Design review of a minibinder against Ignavibacterium phosphoserine phosphatase

The target is phosphoserine phosphatase from Ignavibacterium.

Target sequence: MKLFAFDFDKTITITDTILPLCKFLSKRFNSSLSFYLIQLLFAVYRIKLISSKKFKESVIKYLLKNKNSVEIENAILDFYKLNYEKLFNSVIINLIEEEKKAGNRIIIVTSNLDLFVYPIKKLLPVDEVFGTKVKIVNELVYDSIEGENCSGNEKSRVIQEYKSNQQFDKVISYGDSSGDFEMLKSSDESFIAEYRFNSVISKIMCRLRYICGKTCNDGFQVTFKKFNSS

Starting minibinder sequence: MVEELIDKIFKVFKKMAKDKENAEKYYKEIEKLLKELRKAPKDDDEVHDVLERKFEEDPELLLFLAQVLSILKVLMKIRFR

Folding the sequences together gives this model.
């Protein structure tokens, strides 16, 4: 039995999902002003003026706090269903389905909020989702993250803990960014996404669409290449 | 010091919104102020609290700011070749 570990954003999906999800949820919850603040805080996080953890805590604080977690999960599932064909990388989806059918274990290890990604289990044959843990007590969302941001060394720690309960012949991992490097290095085989934009203008247009809470599914090509750990 | 730098950045953005014909000049000034802000001693909460207050004062200007900041890294690489 092999273990396949996938990052979610820009690995299973072709684009980051947190801002499109925040926009969708803000409309569902009639909180458009919250989305504007989240857009600003995202931009500030991307230029490294605040941490990714602080940004994610702000998403929880302004959009999710005091809401029912099951209601949020159902809304997120609606978003994934509505955007399935444009959002997901069909090559990776087919790989997941084929490897699960072959009797292999499929997990997602993401730095995204676990609450945002967990609903994917209803659409894909994923055995477990590990992410940045949102504090939830009796289906009520609080305003904090439990434990660590699931990035870098934390991704490797999660995989090692999962492996302690089972034997796997190989660990194969898929990722897209430096937050995945420790997971990719520690796997027997690993693959990294390569995004090739048609032009600088295409890249800028995708970034502008994303900050506005829209997905970008053209103007680039995505391939996976073997990750060199040396 | 952090709030003063953020105030300066916001003042430049307000000028740029009113004088888009001189955008390149304002981008250079913003880049300089952002470099100073990155070096200043600060924590996440200090930056966040200032930005939240500025957002309450002018939400629409801050949407424009978010859009500009989202592409600034790409524009800076083009200009520094």
């Amino acid at each position: 039995m092999k273990l396949f570990a996938f990052d979610f954003d820009k690995t299973i999906t072709i684009t980051d999902t947190i801002l499109p999800l925040c926009k969708f949820l803000s409309k569902r919850f009639n909180s458009s002003l919250s989305f504007y603040l989240i857009q600003l805080l995202f931009a500030v996080y991307r230029i490294k003026l605040i941490s990714s953890k602080k940004f994610k805590e702000s998403v929880i604080k302004y959009l999710l706090k005091n809401k029912n977690s099951v209601e949020i999960e159902n809304a997120i599932l609606d978003f994934y269903k509505l955007n399935y064909e444009k959002l997901f990388n069909s090559v990776i989806i087919n790989l997941i389905e084929e490897e699960k059918k072959a009797g292999n274990r499929i997990i997602i290890v993401t730095s995204n909020l676990d609450l945002f990604v967990y609903p994917i289990k209803k659409l894909l044959p994923v055995d477990e989702v590990f992410g940045t843990k949102v504090k939830i007590v009796n289906e009520l969302v609080y305003d904090s993250i439990e434990g660590e941001n699931c990035s870098g060394n934390e991704k490797s720690r999660v995989i090692q803990e999962y492996k302690s309960n089972q034997q796997f012949d190989k660990v194969i991992s898929y990722g897209d960014s430096s937050g995945d490097f420790e997971m990719l290095k520690s796997s027997d085989e690993s693959f990294i996404a390569e995004y090739r934009f048609n032009s600088v203008i295409s890249k800028i247009m995708c970034r502008l669409r994303y900050i506005c809470g829209k997905t970008c599914n053209d103007g680039f090509q995505v391939t996976f290449k073997k990750f060199n750990s040396s | 010091m952090v709030e003063e730098l953020i105030d300066k950045i916001f003042k430049v953005f307000k000028k740029m919104a009113k004088d888009k014909e001189n955008a390149e000049k304002y981008y250079k000034e913003i880049e300089k102020l952002l470099k100073e802000l990155r070096k200043a001693p600060k924590d996440d909460d200090e930056v966040h609290d200032v930005l939240e207050r500025k957002f309450e004062e002018d939400p629409e200007l801050l949407l424009f700011l978010a859009q500009v900041l989202s592409i600034l890294k790409v524009l800076m690489k083009i200009r520094f070749r």

All structures and effects described here are computed, not measured by experiment.

According to the prediction, L34V/K77S makes the starting binder better at holding the target. In binder helix 2, the smaller Val34 still rests against target Ile47. In helix 4, Lys77 has no steady partner, while Ser77 grazes target Lys203. Removing a positive charge near that lysine may help, but neither replacement is tested alone. This design becomes the incumbent, the best so far and the base for further replacements.

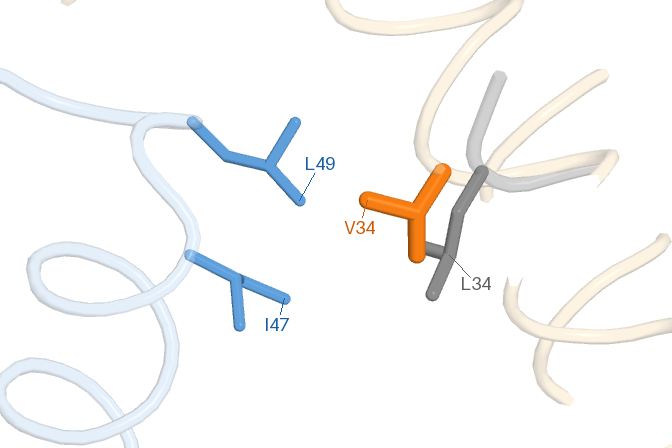
L34V, with the old side chain in gray, the new one in orange, and target Ile47 and Leu49 in blue. Dashes in these pictures mark polar contacts in a single prediction; only those that persist from model to model count as bonds in the text.

The predicted outcome of V47E for engagement of the target is a large loss. The binder's Val47, in helix 3, lies against target Leu49 and Ile50, and with glutamate there the binder cannot be placed reliably. The likely reason is the cost of burying a charge against two hydrocarbon side chains. The incumbent stays.

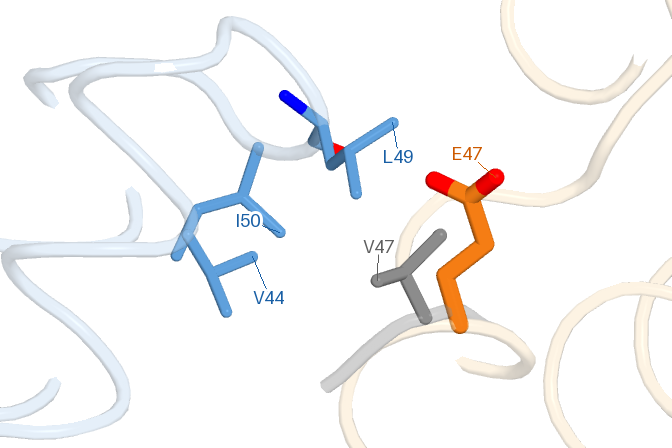
V47E, laid onto the earlier design's pose, with target Val44, Leu49 and Ile50.

The computed consequence of F13V is greatly strengthened binding. Position 13 lies in binder helix 1, and neither side chain touches the target steadily. The new contacts appear elsewhere: binder Arg38, Leu69 and Leu72 meet target Lys48, Val44 and Ile47, respectively. The effect therefore seems indirect, perhaps because a smaller residue lets the binder's helices settle differently. Val13 is carried forward.

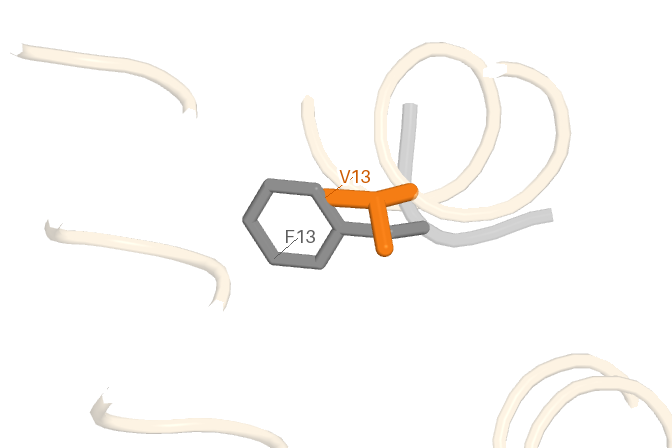
F13V, with no target residue close enough to be drawn.

E52M/L63K leaves a binder predicted to be about as good as the incumbent. In helix 3, Glu52 hydrogen-bonds to target Tyr62; Met52 gives up that bond but still touches the tyrosine and adds target Leu37. In helix 4, Lys63 keeps the leucine's contact with target Tyr36 and loses Gln39. The gains and losses may cancel, and the pair is not adopted here.

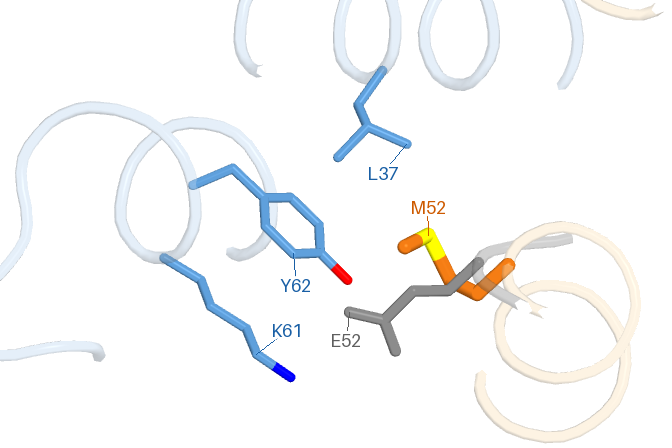
E52M, with target Leu37, Lys61 and Tyr62.

If the binder takes on V34K, its engagement with the target is expected to be severely impaired. Val34 sits against target Ile47, whereas lysine only brushes Ile47 and Leu49. Contacts also shift along helix 4, where Leu65 loses target Leu40 and Leu69 loses target Ala43 and Val44. A long, charged side chain apparently suits this nonpolar spot poorly, and Val34 stays.

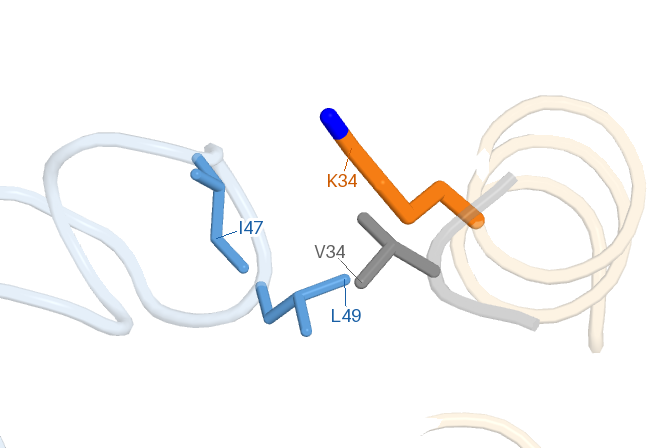
V34K, with target Ile47 and Leu49.

According to the prediction, V13F/F55E/Q67F makes the binder much worse at holding the target, and no dependable complex emerges. The design reverses the favorable replacement at binder position 13 and puts a charge where Phe55 meets target Tyr36 and Leu37. Either could do harm. Binder Gln67 has no steady contact to lose, and the share of each replacement is unknown. None is kept.

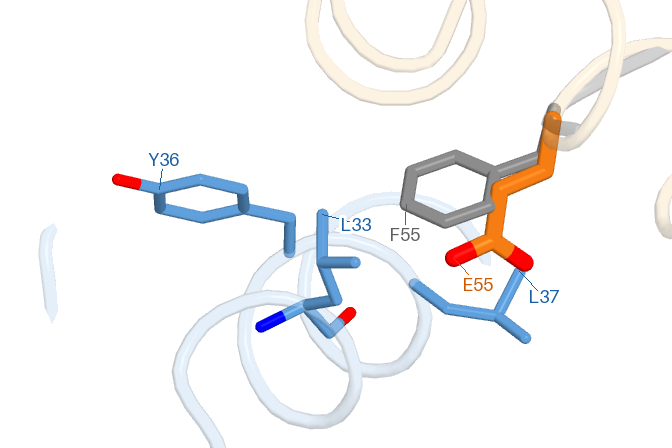
F55E, laid onto the earlier design's pose, with target Leu33, Tyr36 and Leu37.

For D44Y/L69M, the modelled outcome is a large loss of engagement. In the incumbent, Asp44 in helix 3 fits against target Ile50, Ser51 and Lys54, hydrogen-bonding to both the backbone and the side chain of the serine. Binder Leu69 covers target Ala43, Val44 and Ile47. The new design has no trustworthy bound position. A bulky tyrosine probably cannot reproduce the aspartate's bonds, although the methionine may contribute too. Both are discarded.

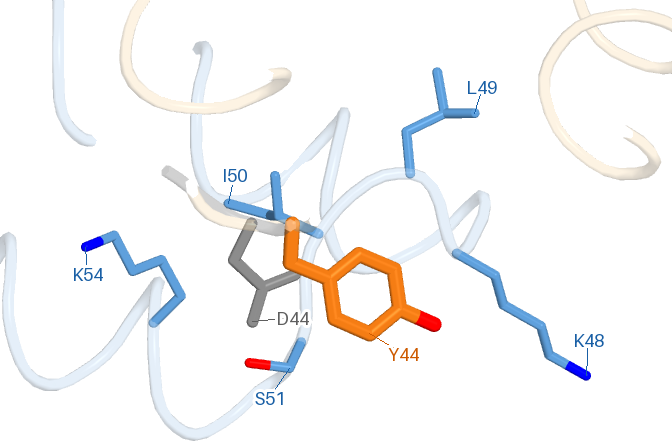
D44Y, with target Lys48, Leu49, Ile50, Ser51 and Lys54.

The predicted consequence of E52M/L63K/K73A is strengthened binding. Binder Met52 trades target Tyr62 for Leu37, and Lys63 again keeps only target Tyr36. In helix 4, Lys73 presses against target Arg46, bringing two positive charges together, while Ala73 only skims target Ala43, Arg46 and Ile47. Since E52M/L63K alone makes little difference to the same incumbent, K73A accounts for the gain in this setting, probably by relieving repulsion. All three replacements enter the incumbent.

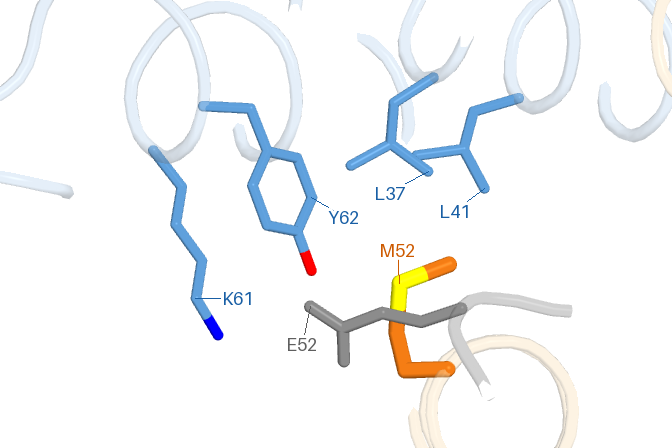
E52M, with target Leu37, Leu41, Lys61 and Tyr62.

I78F leaves the binder about equally strong in the prediction. Ile78, in helix 4, touches target Ile204, and the larger phenylalanine also reaches target Val200 and Arg207. The contacts do not explain why this wider reach brings no clear benefit. The incumbent keeps Ile78.

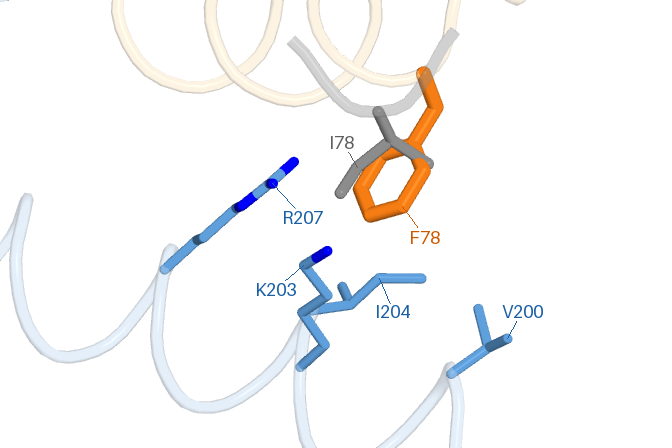
I78F, with target Val200, Lys203, Ile204 and Arg207.

With V34S, the binder's engagement is expected to be badly impaired. The design has no reliable placement on the target. Serine is small and polar, and presumably cannot replace the valine's nonpolar contact with target Ile47. Taken with the lysine result, this suggests that binder position 34 needs a hydrophobic side chain, as both leucine and valine provide. Val34 remains.

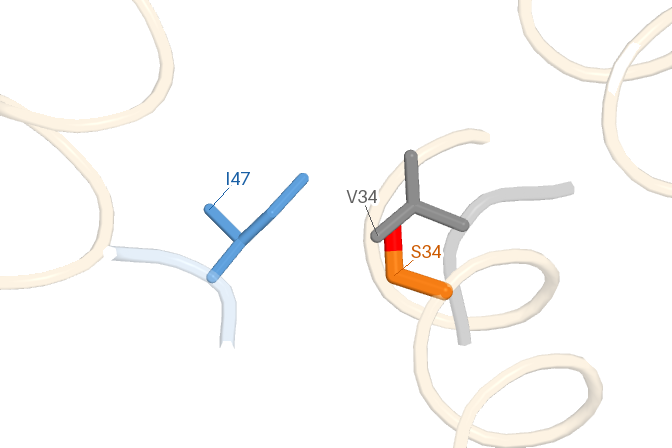
V34S, with target Ile47.

According to the prediction, R38E/K63V/V74I makes the binder far worse at holding the target. Arg38, in helix 2, hydrogen-bonds to the backbone of target Ile47 and lies along Lys48, whereas Glu38 hardly reaches target Lys48 and Leu49. Binder Val63 retains target Tyr36, and Ile74 in helix 4 adds target Leu208 and Ile211 to the valine's contact with Arg207. Glutamate cannot donate the arginine's hydrogen bond, which makes it a plausible but unproven cause. The incumbent is unchanged.

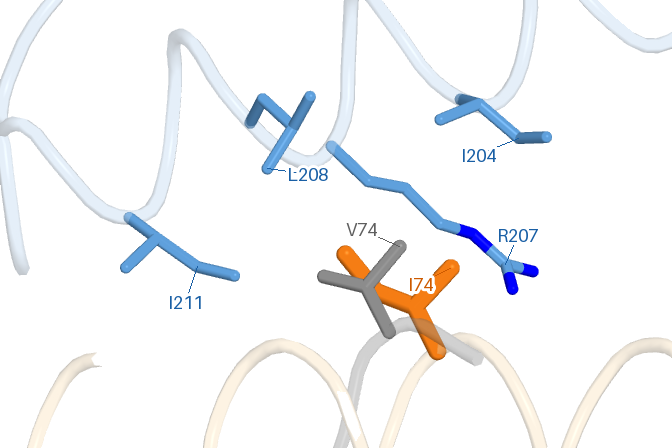
V74I, with target Ile204, Arg207, Leu208 and Ile211.

The computed outcome of L37V/V47L is a large loss of engagement. In helix 2, Val37 touches target Leu49 as Leu37 does, while binder Leu47 keeps target Ile50 and adds Leu49. These contacts do not account for the loss. The fit around this target loop may depend closely on side-chain shape, so that even conservative replacements disturb it. Neither is retained.

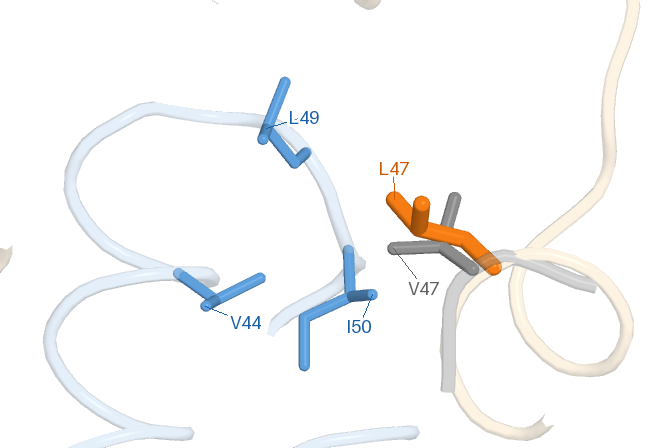
V47L, with target Val44, Leu49 and Ile50.

The modelled consequence of L69F is roughly preserved binding. Phe69 keeps the leucine's contact with target Leu40 and adds Ile47. Elsewhere, binder Val34 gains target Leu49 and Met76 gains target Ile47, while binder Leu62 loses target Leu40. The site seems to accommodate a larger hydrophobic residue without rewarding it, and Leu69 stays.

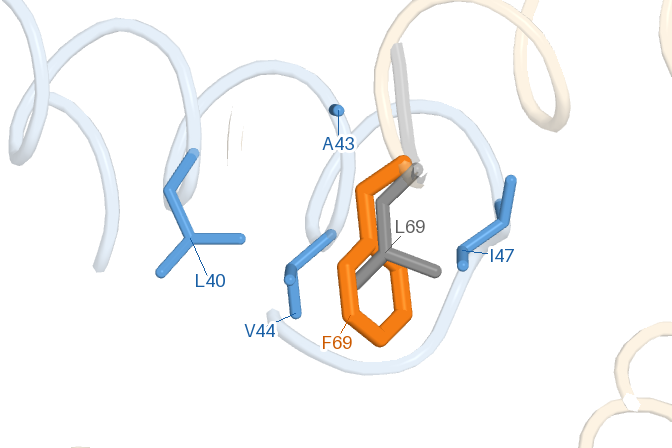
L69F, with target Leu40, Ala43, Val44 and Ile47.

R38D/L69V/I78D leaves a binder predicted to be much weaker, with no well-defined bound arrangement. The design removes the Arg38 hydrogen bond to the target backbone, shortens the side chain that meets target Leu40, and puts a charge where Ile78 meets target Ile204. Each is a plausible cost, but they cannot be separated. The incumbent stands.

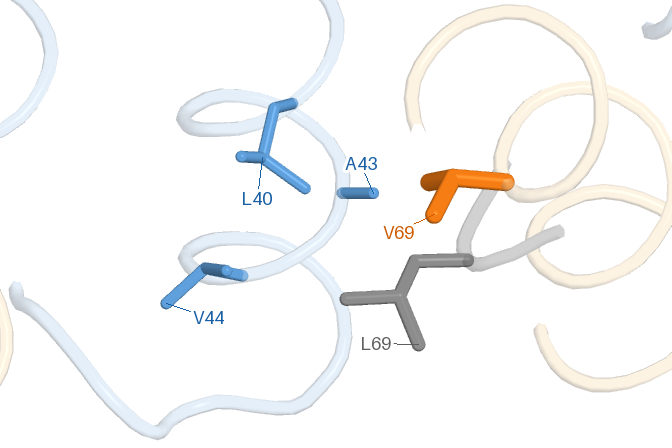
L69V, with target Leu40, Ala43 and Val44.

If the binder takes on R38S/H48I, its predicted engagement is sharply impaired. Ser38 lacks the arginine's backbone bond and only grazes target Leu49. In helix 3, His48 fits among target Leu41, Lys54 and Tyr62 and hydrogen-bonds to the tyrosine; Ile48 touches target Ile50 and Lys54, and its side chain cannot form such a bond. Losing polar anchors on two helices probably explains the result, though neither loss is tested alone. Arg38 and His48 stay.

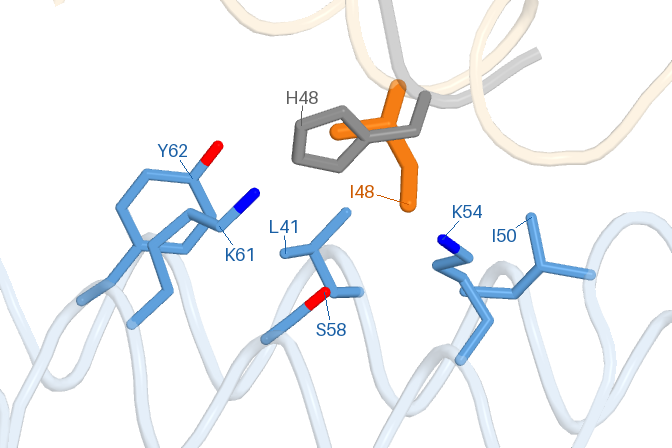
H48I, with target Leu41, Ile50, Lys54, Ser58, Lys61 and Tyr62.

According to the prediction, V34K/L65F/I78L makes the binder much worse at holding the target. Its position is too uncertain for new contacts to be read. In the incumbent, Val34, Leu65 and Ile78 meet target Ile47, Leu40 and Ile204, respectively. V34K is very unfavorable by itself in an earlier design and may be enough here, so little can be concluded about the other two. All three are dropped.

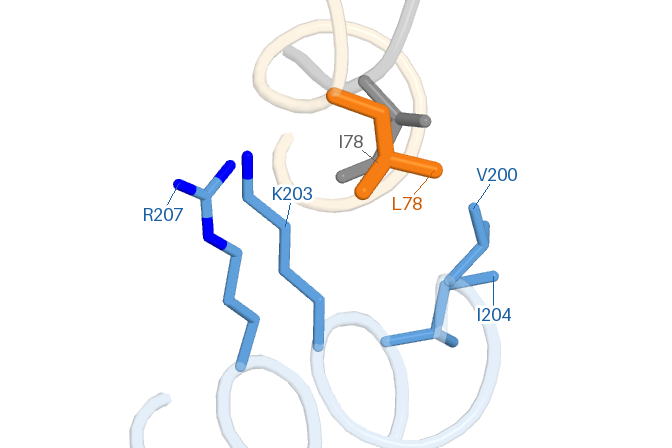
I78L, with target Val200, Lys203, Ile204 and Arg207.

The predicted outcome of F55V for engagement of the target is an improvement. In helix 3 of the incumbent, Phe55 rests on target Leu40, while Val55 makes only light contact with target Leu37 and Leu40. Less contact does not itself explain a gain; the smaller side chain may let its neighbors seat more comfortably. Val55 is kept.

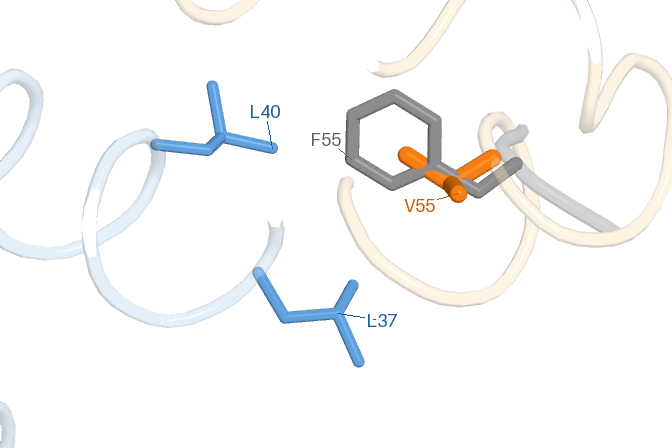
F55V, with target Leu37 and Leu40.

This last design is the best overall. It carries F13V/L34V/E52M/F55V/L63K/K73A/K77S, has a confidently modelled interface, and is predicted to bind far better than the start.

Final sequence: MVEELIDKIFKVVKKMAKDKENAEKYYKEIEKLVKELRKAPKDDDEVHDVLMRKVEEDPELLKFLAQVLSILAVLMSIRFR

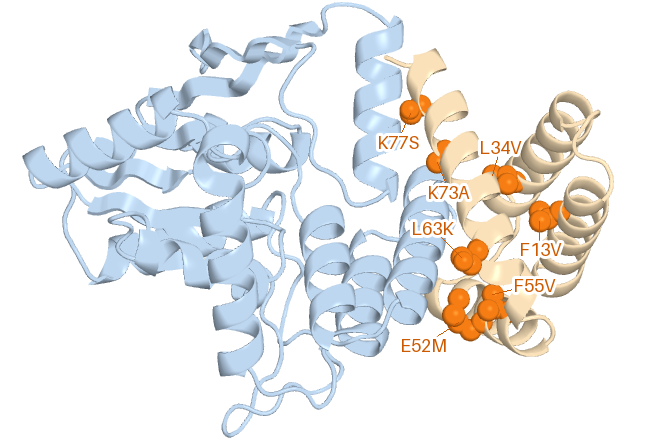
The whole final complex, with the target in pale blue, the binder in pale orange, and the side chains that differ from the start as orange spheres.

The predictions favor a binder that covers this target's hydrophobic surface with nonpolar side chains of moderate size. Binder Val34, Leu37 and Val47 fit around target Ile47, Leu49 and Ile50, and this region appears especially sensitive. Lysine or serine at 34, glutamate at 47 and the pair L37V/V47L are all strongly disfavored. Binder Leu51, Met52, Leu62, Leu65, Ala66 and Leu69 cover the target helix between Leu33 and Val44, while binder Ser70, Val74 and Ile78 meet the stretch from target Ile204 to Ile211. Extra bulk brings no clear predicted gain at binder positions 69 or 78, and valine is preferred to phenylalanine at 55 and, away from the interface, at 13.

The predictions also favor keeping the polar partners: binder Asp44 with target Ser51, His48 with target Tyr62, and Arg38 beside target Lys48, although the evidence for each comes from combined replacements. Binder Asp45 forms a salt bridge with target Lys54 but is never varied. Positive charge close to target Arg46 appears best avoided, which favors alanine over lysine at binder position 73; binder Arg81 still lies near that arginine and is untested. More tentatively, binder position 77 suits a small, neutral serine, which hydrogen-bonds to target Arg207 in the final model.